Nanobody substitutions against an MPN domain-containing protein

A tyrosine at the end of a β-strand was the landmark of this site, which also took in nearby helices and loops. The target was an MPN domain-containing protein from Gammaproteobacteria, and the binder was a nanobody. Every structure and binding outcome described here was computed, not measured.

Target sequence: MYDYELTLPTAAKQILEKAAEILADTYLRGDTYANPDKVKEYLRFKLGGLERETFAVMLLDNQNRLIDYVELFYGTIDAASIYPREVVKLTLKENAAAVILAHNHPSGIAEPSQADKHITERLKQALALVDIRILDHIIIGEDSVSFAERGLL

Starting nanobody: QVQLVETGGGLVQPGGSLRLSCTASGFSITFRPMNWVRQAPGKGLEWLSSIMPIKGETLYADSVKGRFTISRDNAKNTLYLQMNSLQPDDTAVYFCAKSNTLGSIGGMAYWGQGTQVTVSS

Predicted structure:
Amino acid sequence: MYDYELTLPTAAKQILEKAAEILADTYLRGDTYANPDKVKEYLRFKLGGLERETFAVMLLDNQNRLIDYVELFYGTIDAASIYPREVVKLTLKENAAAVILAHNHPSGIAEPSQADKHITERLKQALALVDIRILDHIIIGEDSVSFAERGLL
Amino acid sequence: QVQLVETGGGLVQPGGSLRLSCTASGFSITFRPMNWVRQAPGKGLEWLSSIMPIKGETLYADSVKGRFTISRDNAKNTLYLQMNSLQPDDTAVYFCAKSNTLGSIGGMAYWGQGTQVTVSS
């Protein structure tokens, strides 16, 4: 076996990335909002199993189709590690009309913290000023939790 | 279409310097982790350096720390590796790579063709 192959996929993570791309191509390049369970499944493949808290953004167009998935920040989700200005810059650079926010809890407990709620409200306010909607914030732990389903948006 | 093109390799004498460039298209390097990796003849891949999105925090393998400097020009969408004090065991094909995740340097999904660096008298 070669150490990290240039020509051959060798890692379980590469398999999960392929699975996520199949889900995106099958269900998320169309109306992503119509497939909430597939969104959670996609994010589980992307964020599940990561050892550190990772904050990611799914960028959506005017028809709620997935443009791209971007991991922006590592570490504890709080005001010191999440910068609304940078999320706004990303969304404008990529011409997004809407976003789905996501992050993982390596502990496995997907319950939203107070810090999670606070940063979500800050981002909602910042993106609203530039006419970009947050459709959901999904936390990946052992289970998945949706802010929208919990009435936290 | 994601594309990465490395340039700047060549023949250099021991103690010399080179600067490698990697021009990206199809995505913004500002918002993705970018990496330099090399493969010496008959050896496996060796991670050298990474630059993180946004703040541009840099990471270095011990083998190159102090000699190599990763940088980027976000306006040109170009990644750089400044290599100083080159020695014969730095001879390798050098690749730039875009990571799929911030949490794993080994999760690199997109690679350039590489550029050959040869350090020899």

Numbering runs sequentially along each chain and follows no antibody scheme, and the landmark is target Tyr74. Initially, the nanobody's CDR1 placed Phe31 against target Leu72, Lys89 and Leu90, and Arg32 in salt bridges with Asp68 and Glu94. In CDR2, Ile54 rested on target Leu72, Phe73 and Glu86, while Lys55 engaged Tyr83. All substitutions were in the nanobody, and each variant was built on and compared with the incumbent, the best design so far.

1. The CDR3 pair p.Gly103His and p.Gly106Asp left predicted binding about the same. Neither glycine had a steady contact. In a shifted pose, His103 lay against target Leu50 and Tyr74, and Asp106 grazed Gln14. The added contacts brought no clear benefit, so the starting design remained the incumbent.

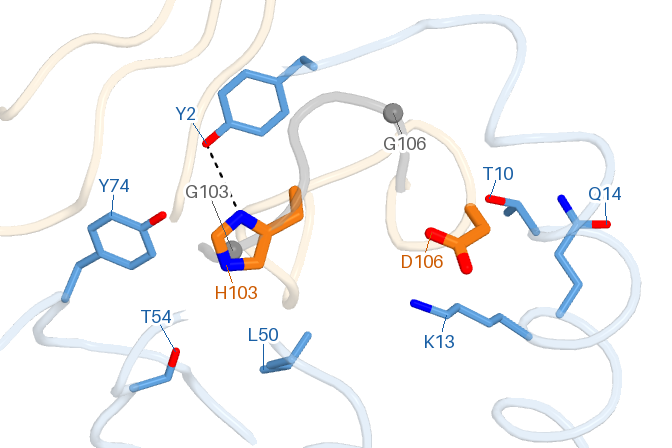
Substitutions p.Gly103His and p.Gly106Asp with target Gln14, Leu50 and Tyr74, showing old side chains in gray, new ones in orange and target residues in blue. The close-ups each come from a single predicted structure, whose polar contacts are dashed; some don't hold up in repeat predictions, and the text doesn't count them.

2. With p.Arg32Tyr in CDR1 and p.Gly107Asn in CDR3, the variant was expected to be a stronger binder. Tyr32 traded the arginine's salt bridges for packing against target Val70 and a hydrogen bond to Glu94, while Asn107 made a new contact with target Glu17. The pose moved, and binder Asn100 gained a hydrogen bond to Asp68. A ring tipped with a hydroxyl plausibly suited this partly greasy, partly acidic patch, though neither substitution could be credited alone. Both were carried forward.

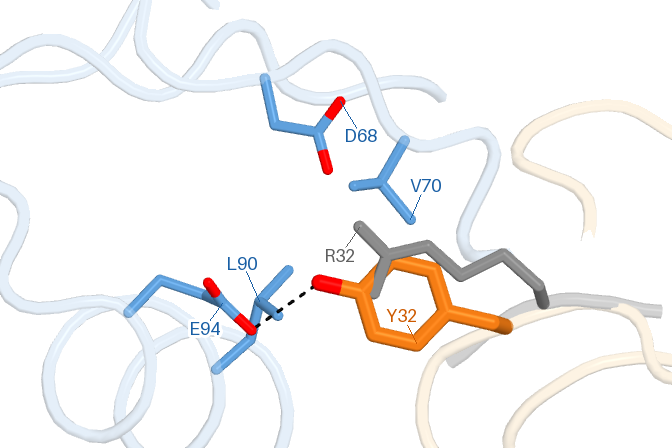
Substitution p.Arg32Tyr with target Asp68, Val70, Leu90 and Glu94.

3. Combining p.Tyr32His with p.Met52Asn in CDR2 gave a far poorer predicted binder. Tyr32 had engaged target Val70 and Glu94, and Met52 had leaned on Tyr74. Smaller, more polar residues may have weakened both patches, but there was no reliable pose to inspect.

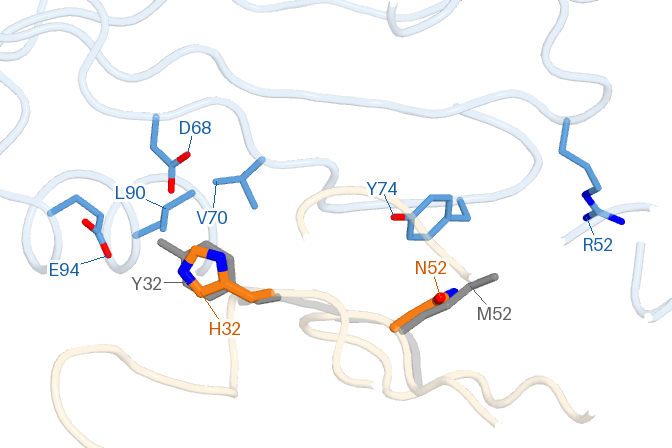
Substitutions p.Tyr32His and p.Met52Asn with target Val70, Tyr74 and Glu94.

4. The variant carrying p.Asn100Phe and p.Asn107Gly in CDR3 was expected to be a much weaker binder, and could not be placed confidently. Asn100 had hydrogen-bonded to target Asp68 and the Tyr69 backbone, and paired its own backbone with that of Glu71. Phenylalanine cannot supply such side-chain hydrogen bonds, a likely cost, although glycine also removed the side chain that had met target Glu17.

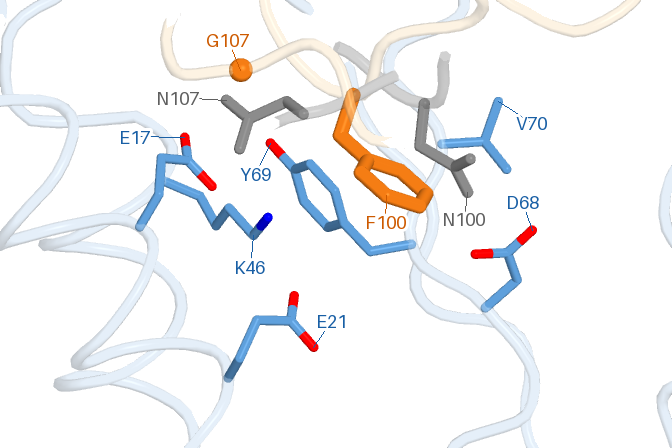
Substitutions p.Asn100Phe and p.Asn107Gly with target Glu17, Asp68 and Tyr69.

5. In CDR2, p.Met52Asp and p.Lys55Arg made a far poorer predicted binder, with no dependable pose. Met52 had covered target Tyr74, while Lys55 had lain along Ser81 and Tyr83 and hydrogen-bonded to the Ser81 backbone. Burying a carboxylate against an aromatic ring may have been costly, but the arginine's share was unknown.

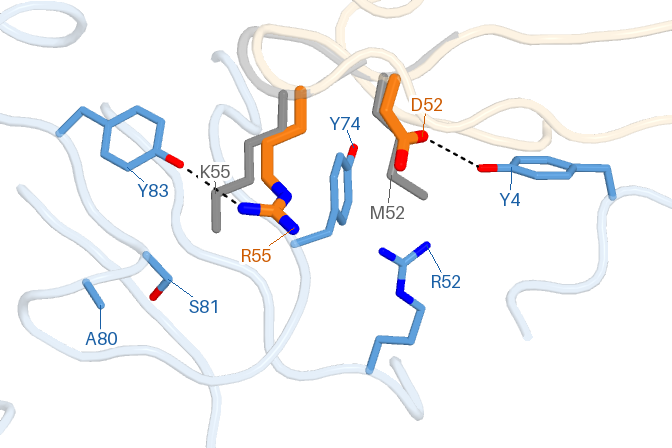
Substitutions p.Met52Asp and p.Lys55Arg with target Tyr74, Ser81 and Tyr83.

6. After p.Phe31Leu in CDR1 and p.Lys98His in CDR3, a much weaker binder was expected. Phe31 had nestled against the target helix at Glu86, Lys89 and Leu90, whereas Lys98 only brushed Asp68. No trustworthy complex emerged, leaving the lost ring and the lost positive charge as possible causes.

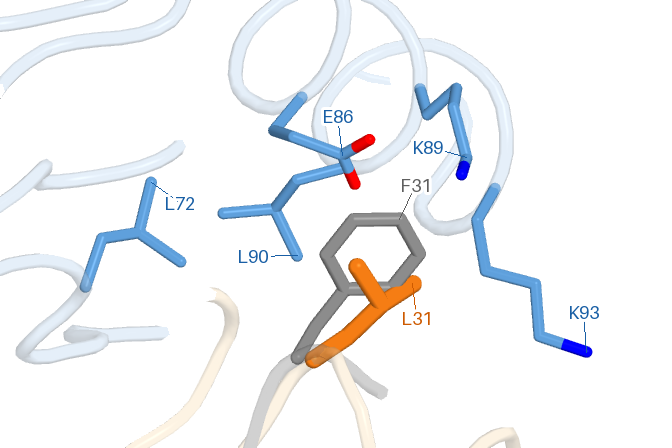
Substitution p.Phe31Leu with target Glu86, Lys89 and Leu90.

7. On its own, p.Met52Leu produced a better predicted binder and became part of the incumbent. Leucine sat against target Tyr74 as methionine had, and binder Lys55 lost its packing with Ser81. These contacts did not explain the gain, though a less flexible hydrophobic side chain may have settled against the ring more cheaply.

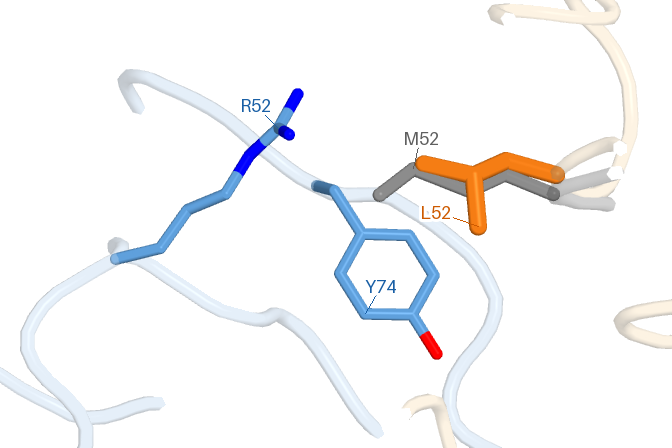
Substitution p.Met52Leu with target Arg52 and Tyr74.

8. Together, p.Lys55Tyr and p.Asn107Gln yielded a poorer predicted binder. Where lysine had touched only target Tyr83, Tyr55 also reached Phe73 and Ser81, hydrogen-bonding to the latter's backbone. Gln107 kept the packing against target Glu17 and added hydrogen bonds to it and Lys46. The richer contacts offered no explanation for the decline.

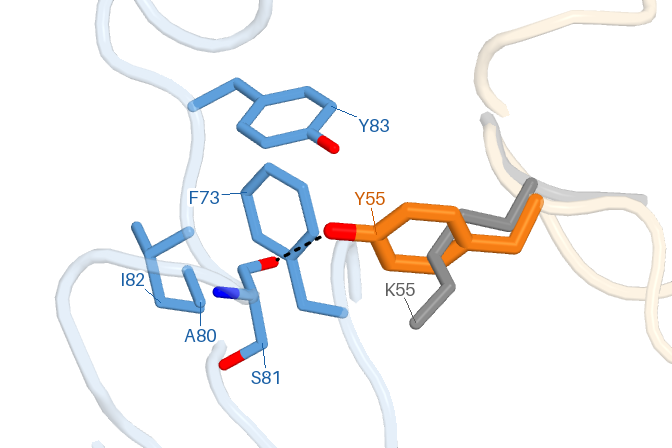
Substitution p.Lys55Tyr with target Phe73, Ser81 and Tyr83.

9. Pairing p.Tyr32Arg with p.Ser104Arg in CDR3 was expected to give a weaker binder. Arg32 recovered its salt bridges to target Asp68 and Glu94 but gave up Val70, and Arg104 merely skimmed Tyr2 where serine had rested on Pro9. As the pose shifted, binder Thr101 exchanged packing with Tyr69 for a hydrogen bond to Glu71, and binder Asn107 left Glu17. The salt bridges apparently did not offset the other changes.

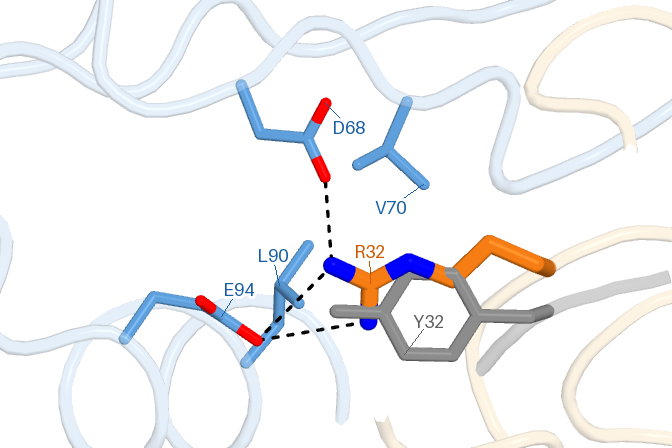
Substitution p.Tyr32Arg with target Asp68, Val70 and Glu94.

10. The single CDR2 substitution p.Ile54Leu made a poorer predicted binder. Leucine retained target Leu72, Phe73 and Glu86 but lost Tyr83, as did neighbouring binder Lys55. Since leucine and isoleucine are isomers, the position of the branch probably mattered for fit.

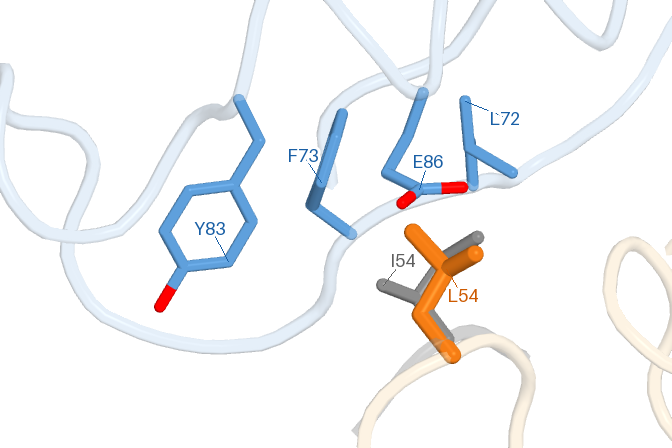
Substitution p.Ile54Leu with target Leu72, Phe73, Tyr83 and Glu86.

11. With p.Leu102Met and p.Ala109Asn in CDR3, a stronger binder was expected, and both were kept. Met102 preserved leucine's packing and backbone hydrogen bond with target Tyr74, adding contact with target Arg52 and a backbone hydrogen bond to Glu71. The pose shifted, bringing binder Asn100 onto Val70 and taking binder Ser104 and Asn107 off Pro9 and Glu17. Closer engagement of the strand may have helped. Position 109 had no steady contact before or after, but an indirect contribution remained possible.

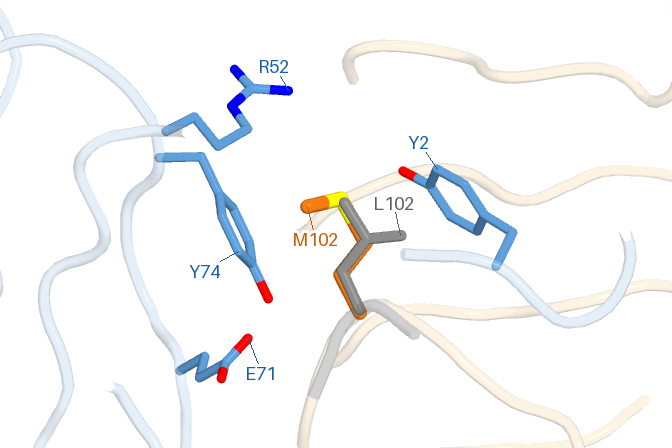
Substitution p.Leu102Met with target Arg52, Glu71 and Tyr74.

12. Alone, p.Tyr32Met gave a far poorer predicted binder with no credible placement. Methionine lacks both the ring and the hydroxyl of the residue that had met target Val70 and hydrogen-bonded to Glu94. Hydrophobicity alone therefore seemed insufficient here.

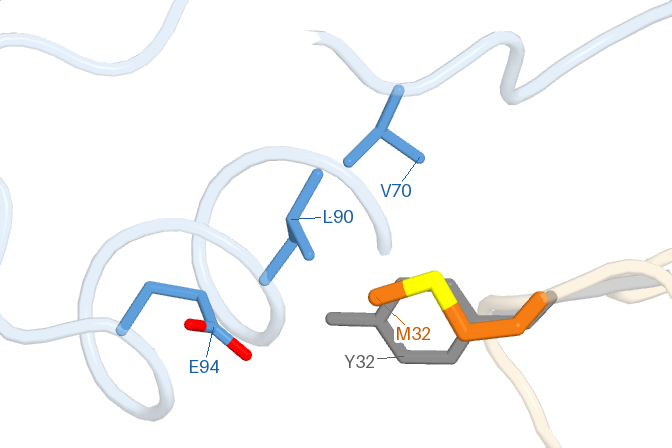
Substitution p.Tyr32Met with target Val70, Leu90 and Glu94.

13. The variant with p.Ile54Tyr and p.Met102Phe was expected to be a much weaker binder. Ile54 had fitted among target Leu72, Phe73, Tyr83 and Glu86, and Met102 against target Arg52 and Tyr74. Rigid rings may have crowded either spot, but the pose was too uncertain to tell.

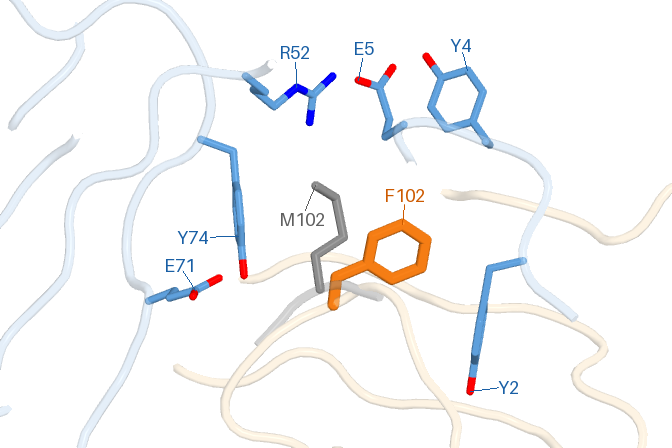
Substitution p.Met102Phe with target Arg52, Glu71 and Tyr74.

14. Introducing p.Pro53Leu in CDR2 and p.Thr101Arg in CDR3 resulted in a far poorer predicted binder, without a reliable complex. Pro53 had rested on target Leu72 and Tyr74, and Thr101 on Tyr69 and Glu71. Larger residues may not have fitted against the strand, or losing proline may have loosened CDR2.

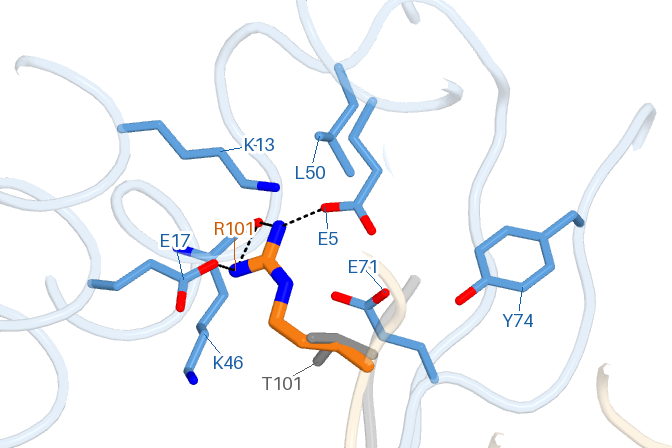
Substitution p.Thr101Arg with target Lys46, Leu50, Glu71 and Tyr74.

15. From p.Phe31Leu and p.Gly103Trp came a variant expected to be a weaker binder. Leu31 held target Lys89 and Leu90 but lost Leu72. In the altered pose, Trp103 reached target Thr7 and Leu50, where glycine had no steady contact, and binder Tyr32 gained Leu90. Losing phenylalanine's span from helix to strand may have outweighed these additions, though neither substitution was tested alone.

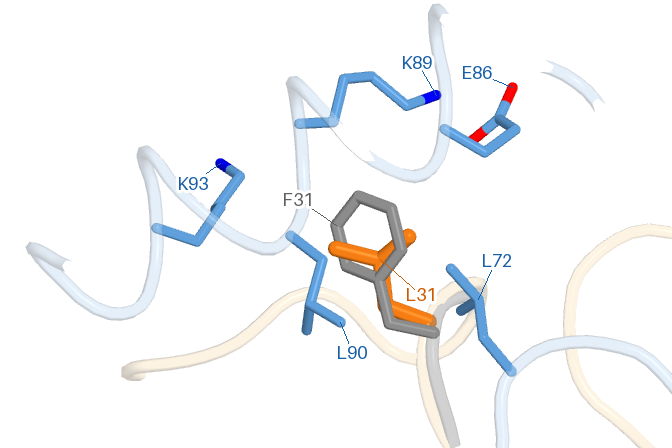
Substitution p.Phe31Leu with target Leu72, Lys89 and Leu90.

The best design overall was variant 11, carrying p.Arg32Tyr, p.Met52Leu, p.Leu102Met, p.Gly107Asn and p.Ala109Asn. It was a far better predicted binder than the start, with an interface modelled at moderate confidence.

Final nanobody: QVQLVETGGGLVQPGGSLRLSCTASGFSITFYPMNWVRQAPGKGLEWLSSILPIKGETLYADSVKGRFTISRDNAKNTLYLQMNSLQPDDTAVYFCAKSNTMGSIGNMNYWGQGTQVTVSS

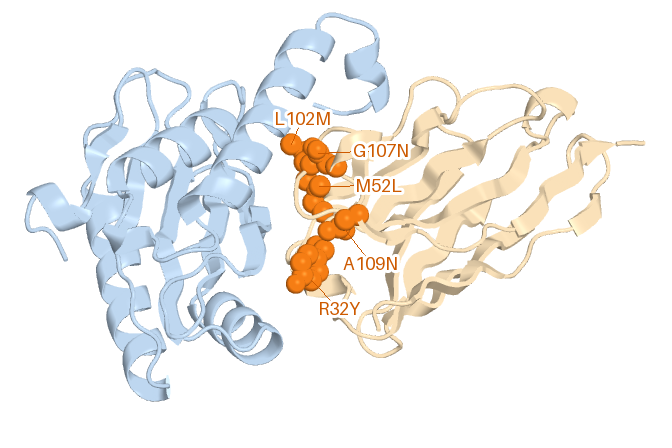
The final complex, with the target pale blue, the binder pale orange and side chains that differ from the start as orange spheres.

The predictions favored a binder that covered the target strand from Asp68 to Tyr74. Binder Leu52, Pro53 and Met102 gathered nonpolar side chains around Tyr74, while Asn100 supplied hydrogen bonds along the strand beside a compact Thr101. Toward the helix, the preferred binder residues were an aromatic Phe31, a β-branched Ile54 and Tyr32, whose ring and hydroxyl suited target Val70 and Glu94. At the edges, binder Trp47 met target Tyr2 and Tyr4, binder Lys55 met Tyr83, and binder Glu57 formed a salt bridge with target Arg52.

Single substitutions argued against methionine at binder position 32 and leucine at 54. Less directly, paired ones argued against polar residues at 52, a smaller residue at 31, arginine or histidine at 32, and added bulk at 53, 54 or 100 to 102. Predicted binding appeared to reward a close fit around the strand more than extra peripheral contacts.